Side-chain swaps in a nanobody designed against an NttA domain protein

The target is the T2SS substrate NttA domain-containing protein of Methylovulum psychrotolerans, or possibly one domain of it. The site is mostly helical, with adjoining loops near the C terminus.

Target sequence: MKFRFFLGVIGLLLMQAAQANEVSGKQWKAMIITHFPPAFCEDDSYFRQCLKLSSNVCQKAALSATKTCLTTLKERIPTTFTSKEQATEVGTMLGKCVGLSLDLKFAHQKSADSQCADASNWEQ

Starting nanobody: QVQLQESGGGLVQPGGSLRLSCAASGSIDGKYFMGWYRQAPGKQREPVAISADGMTPEYAEPVKGRFTISRDNAQNKVYLQMNSLKPEDTAVYYCWLLLVNAPRPSWGQGTQVTVSS

Structure prediction before any mutation:
Amino acid sequence: MKFRFFLGVIGLLLMQAAQANEVSGKQWKAMIITHFPPAFCEDDSYFRQCLKLSSNVCQKAALSATKTCLTTLKERIPTTFTSKEQATEVGTMLGKCVGLSLDLKFAHQKSADSQCADASNWEQ
Amino acid sequence: QVQLQESGGGLVQPGGSLRLSCAASGSIDGKYFMGWYRQAPGKQREPVAISADGMTPEYAEPVKGRFTISRDNAQNKVYLQMNSLKPEDTAVYYCWLLLVNAPRPSWGQGTQVTVSS
């Protein structure tokens, strides 16, 4: 069983942005808000399996964490993204923020399975 | 490779305070998260606080208002000020660091905090 890929979701969003040349920070945030919750909450994700969340609870929590992380990292989000590399770095940092925030919120119900103790499984 | 060195643990009475420190060294290329986890006897390791440069810190619910994480970005250090300590705060506290561009965090060896009468 593989836990989750931030890179897969970020890669999909970047392909869309690359075709548009430049993406405003506002447009980028809207894409993140739309795509992060379902991506974090796939049936086989760490967040569903190890934090023992239903799809509905997971998606609500991931949306909330995404909005919080967009606020807490606002200084890292440019008015306009002008390169794929810039968007990847910020998107990866945001994805890690969301995963850490979810883990922080639901650690009290985390599975005892040894696969769930290793934080590196977030990014698989 | 990143190495982490914790310090500041010890024995303290309920209601007391401790300040944990963690210094990071080695190949710290780029932006990173840094913070604290803890593991009480017979329990899983759980997150306590997370931070990054330019980020408002986040805390686990049981420690909000009592613990404060702070950073010294010039020295790659993070601190955990623990106030109003309770017996349930007794644990090994682990510093950790996660580079934005790395797949796995680095962990310190841990420092024991014991809150007892």

Numbering runs sequentially along each chain, without an antibody scheme. All structures and outcomes here are computed predictions, and nothing was measured.

In the starting design, binder F33 lies against target M93, K96, C97 and L100. CDR2 meets target T72, L73, L100 and S101, the CDR3 backbone hydrogen bonds to target K96, and the framework reaches target residues from L104 to A112. Each mutant is made from and compared with the parent, meaning the best design so far.

Swapping M to Y at position 55 and A to N at position 102 gives a predicted looser complex. In CDR2, Y55 keeps target T72 but trades L73 for C97, so the rigid ring may fit less well than flexible methionine. In CDR3, N102 retains the backbone hydrogen bond to target K96.

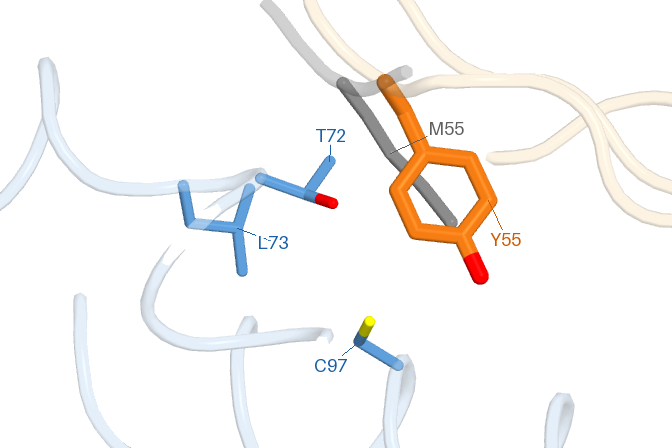
M to Y at position 55, with the old side chain gray, the new one orange, and target T72, L73 and C97 blue. These views use one predicted model apiece and draw its polar contacts as dashes; the description keeps to bonds found in a majority of the models.

Were the binder to take on F to L at position 33 and R to H at position 104, the expected result would be a large loss of binding. No reliable pose emerges. Leucine may underfill the space the ring occupies between target M93 and L100, though replacing the arginine that rests on target S120 could also matter.

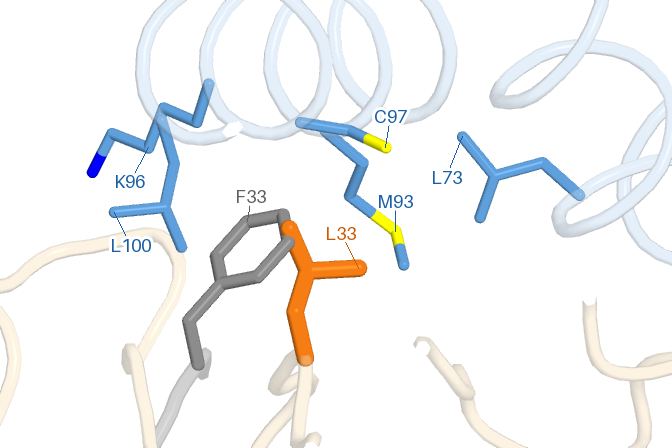
F to L at position 33, with target M93, K96, C97 and L100.

Following Y to G at position 59 and W to Y at position 96, the modelled complex shows severely impaired binding. The binder cannot be placed with confidence. In the parent, W96 lies on target L100 and Y59 only grazes target L104, so part of the cost may be glycine loosening the binder's own fold.

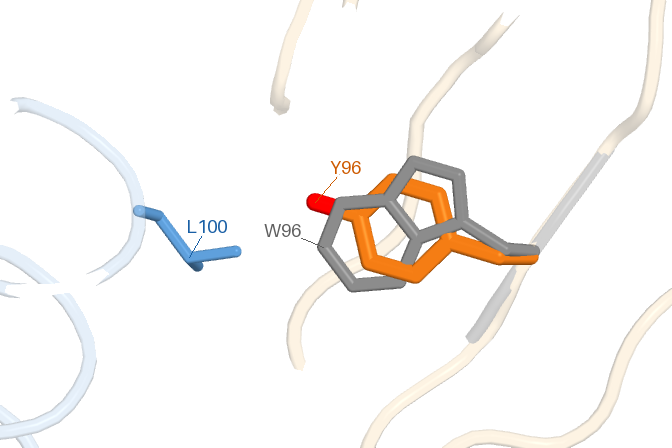
W to Y at position 96, overlaid on the parent's pose beside target L100.

With E to D at position 58 and Y to P at position 59 in place, predicted engagement is far worse than the parent's. Binder D58 loses the hydrogen bond to target S101, plausibly because it is one carbon shorter, and proline may distort the strand. Binder F33 and M55 also slip off target M93 and L73, respectively.

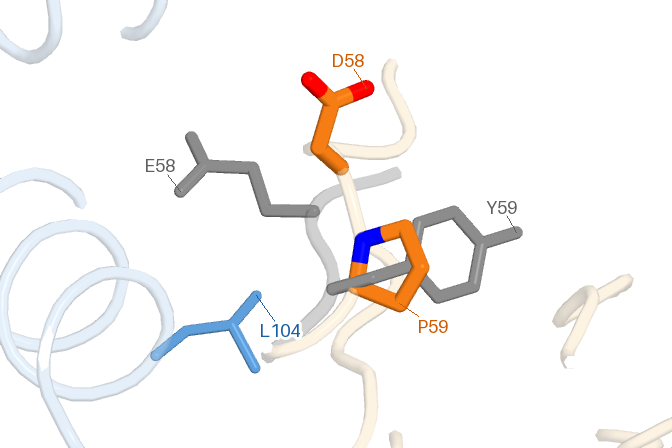
E to D at position 58 and Y to P at position 59, with the parent overlaid, beside target L104.

Carrying A to V at position 52 and D to E at position 53, the binder is predicted to fall far short of the parent. V52 loses a marginal contact with target M93, while the E53 backbone bonds to target R76 and binder K31 gains target M93. These contacts do not explain the drop.

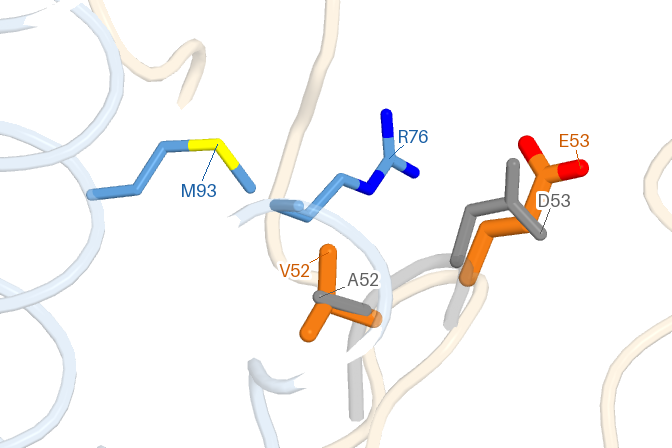
A to V at position 52 and D to E at position 53, with target R76 and M93.

The model suggests that L to Y at position 98 and R to Y at position 104 leave affinity lower than before. Binder Y98 keeps target K96 and adds a hydrogen bond to E123, while binder Y104 moves from target S120 to Q124. An added hydrogen bond therefore does not guarantee a gain.

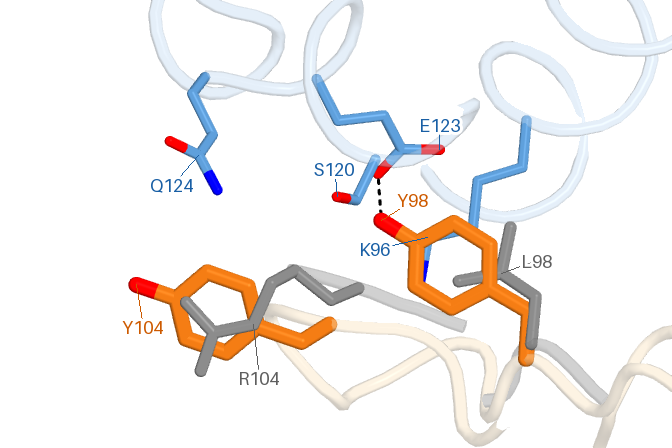
L to Y at position 98 and R to Y at position 104, with target K96, S120, E123 and Q124.

Swapping T to L at position 56 and A to Y at position 102 gives a much looser predicted complex. Binder L56 no longer rests on target T72, and binder Y102 loses the backbone bond to target K96. The larger side chains may displace their loops, as binder M55 also leaves target L73.

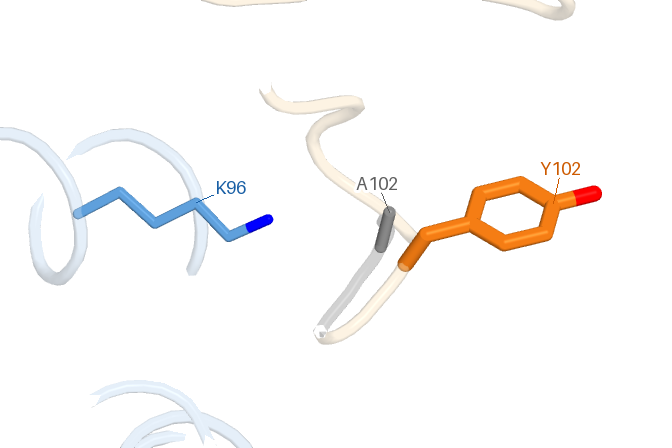
A to Y at position 102, with target K96.

Were the binder to adopt M to H at position 55 and V to Q at position 100, predicted binding would fall sharply. The pose becomes uncertain. Both swaps put polar groups where the parent sets nonpolar side chains against target L73 and M93, which probably suits that surface poorly.

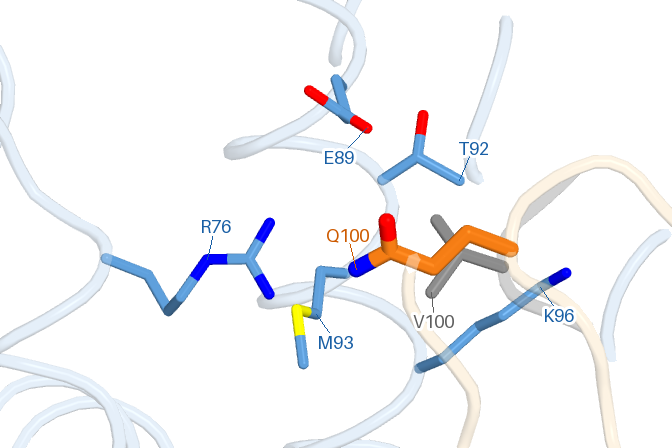
V to Q at position 100, overlaid on the parent's pose near target T92, M93 and K96.

Following F to Y at position 33 and N to F at position 101, the complex shows improved predicted binding, and this mutant becomes the parent. Binder Y33 keeps a ring against target M93, C97 and L100 and adds a hydrogen bond to the M93 backbone. Binder N101 only brushed target K96, whereas F101 covers target T88, E89 and T92. The hydroxyl, the broader packing or both may be responsible.

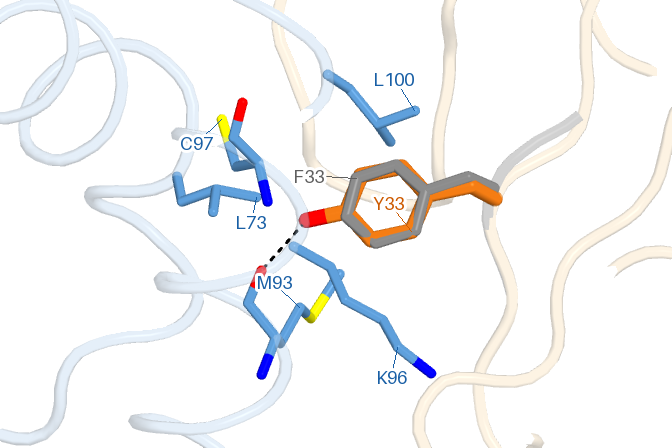
F to Y at position 33, with target M93, K96, C97 and L100.

With K to A at position 31 and P to S at position 105, the target is predicted to be engaged about as well as by the parent, which is retained. Alanine removes a positive charge beside target R76, but also gives up packing there, and binder D53 loses its salt bridge to that arginine. These effects may cancel. Binder position 105 makes no lasting contact in either design.

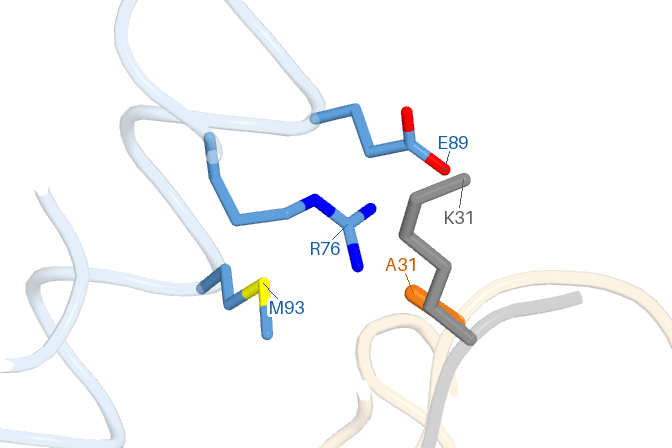
K to A at position 31, with target R76, E89 and M93.

Given K to F at position 31 and A to Q at position 102, the binder is predicted to outperform the parent and replaces it. F31 spreads over target L73, R76 and M93, plausibly relieving the charge repulsion while supplying packing that alanine cannot. Binder Q102 keeps the backbone bond to target K96, and binder Y37 gains a hydrogen bond to target D103.

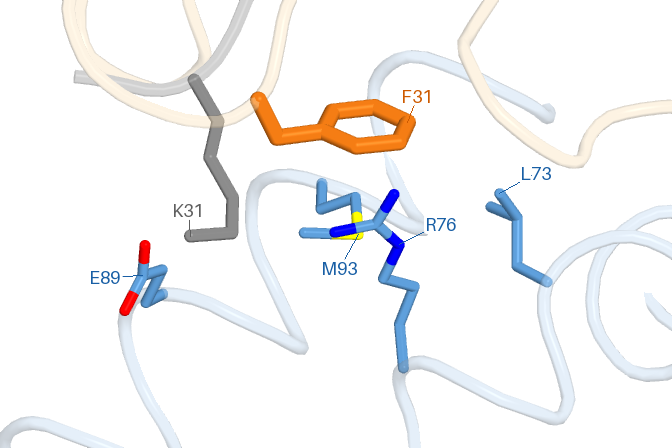
K to F at position 31, with target L73, R76, E89 and M93.

The model suggests that Y to V at position 33 and L to K at position 98 leave affinity far lower. No dependable pose is found. Valine cannot reproduce the tyrosine's hydrogen bonds, now made to the backbone of target M93 and C97, and the new lysine may repel target K96.

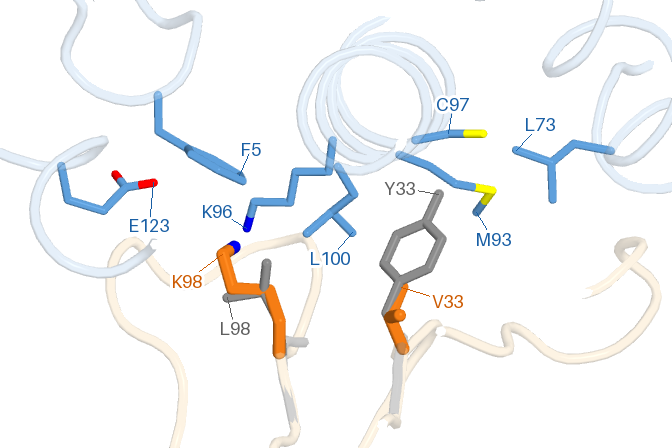
Y to V at position 33 and L to K at position 98, overlaid on the parent's pose near target M93, K96 and C97.

Swapping F to H at position 31 and Y to R at position 33 is predicted to loosen binding greatly. The placement is again unresolved. More polar side chains probably match the patch around target L73, M93 and L100 poorly, and arginine would bring positive charge near target K96.

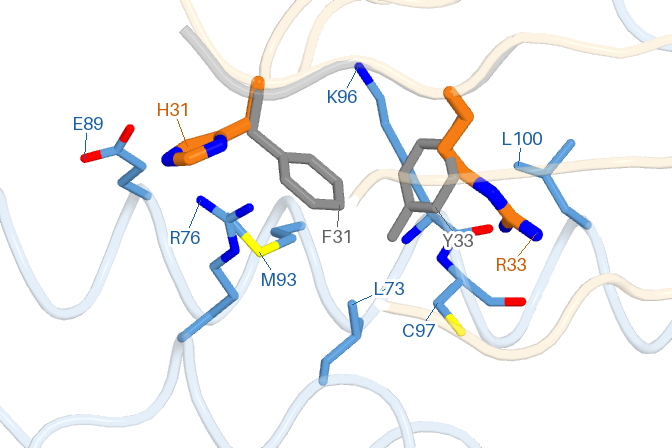
F to H at position 31 and Y to R at position 33, overlaid on the parent's pose near target L73, M93 and K96.

Were the binder to take on E to Q at position 58 and W to M at position 96, the computed result would be better binding, so both swaps are carried forward. Q58 keeps glutamate's length and its hydrogen bond to target S101 without the charge. Binder M96 only skims target L100, suggesting that tryptophan's packing is dispensable. Elsewhere, binder Q44 bonds to the target A112 backbone and binder M55 regains target L73, while binder Y37 releases target D103. Neither swap can be credited alone.

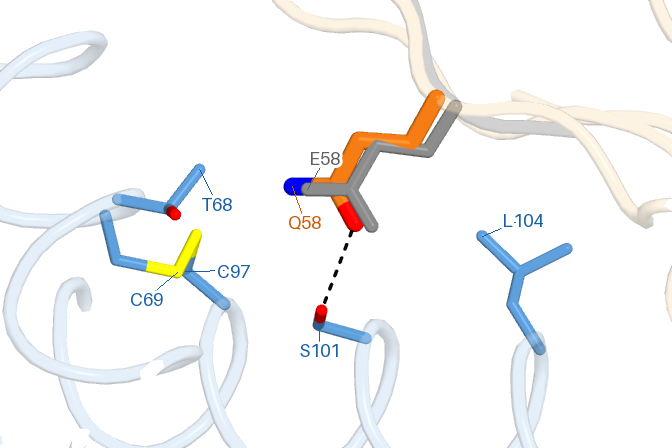
E to Q at position 58, with target C69, C97, S101 and L104.

Following F to W at position 31 and V to H at position 100, modelled binding is strongly impaired. W31 keeps the same partners, and H100 gains a hydrogen bond to target E89 but leaves T92. The extra bulk may shift CDR2, since binder M55 loses target L73 and binder T56 loses its hydrogen bonds to target T72.

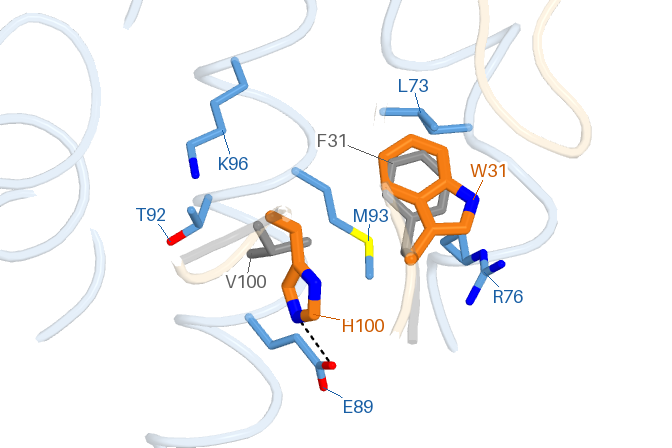
F to W at position 31 and V to H at position 100, with target L73, R76, E89 and T92.

With Y to P at position 59 and L to D at position 98, predicted engagement is worse than the parent's. Binder D98 forms a salt bridge with target K96, and P59 still only grazes target L104. However, binder Y33, M55 and T56 each lose an interaction, with target C97, L73 and T72 respectively, which may outweigh the new charge pairing.

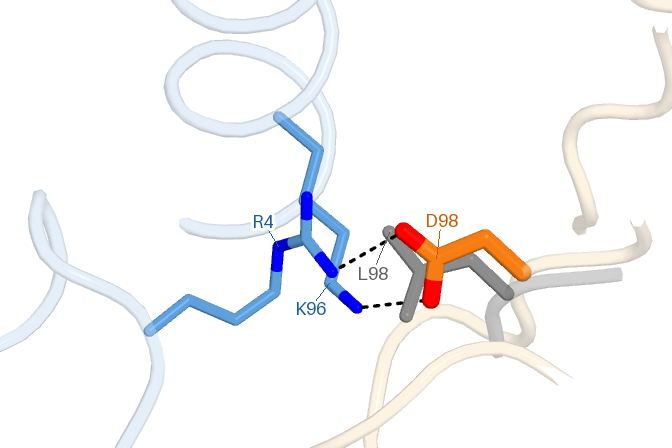
L to D at position 98, with target R4 and K96.

Carrying P to M at position 103 and P to Q at position 105, the binder is expected to underperform the parent by a wide margin. Neither position has much target contact before or after, so the prolines may act by shaping CDR3. Farther away, binder F31 loses target L73 and binder T56 rearranges against target T72.

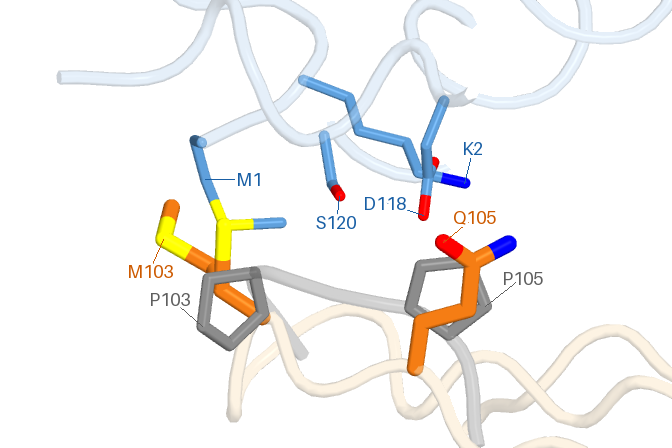
P to M at position 103 and P to Q at position 105, with target D118 and S120.

The best design combines F31, Y33, Q58, M96, F101 and Q102. It is predicted to bind far better than the starting nanobody, with a confidently modelled interface.

Final sequence: QVQLQESGGGLVQPGGSLRLSCAASGSIDGFYYMGWYRQAPGKQREPVAISADGMTPQYAEPVKGRFTISRDNAQNKVYLQMNSLKPEDTAVYYCMLLLVFQPRPSWGQGTQVTVSS

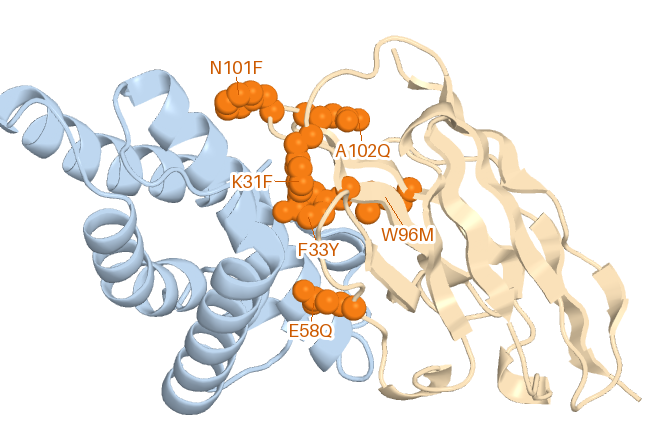
The final complex, with the target pale blue, the binder pale orange and the changed side chains as orange spheres.

The predictions favor aromatic side chains on this target's helices: phenylalanine at binder position 31 against target L73, R76 and M93, tyrosine at 33 bonding to the backbone of target M93 and C97, and phenylalanine at 101 over target T88, E89 and T92. In CDR2 they favor D53 paired with target R76, M55 and T56 on target T72 and L73, and a glutamine at 58 that reaches target S101. In CDR3 they favor aliphatic L98 and V100, with a backbone free to hydrogen bond to target K96. Framework Q44 and P47 hold the far end of the site.

The predictions disfavor mutants with a nonaromatic residue at binder position 33, larger polar groups at 100, glycine or proline at 59, tyrosine at 102, or both CDR3 prolines replaced. New polar contacts offer little when they come at the expense of existing packing. Because the swaps come in pairs, each single-position preference remains an inference.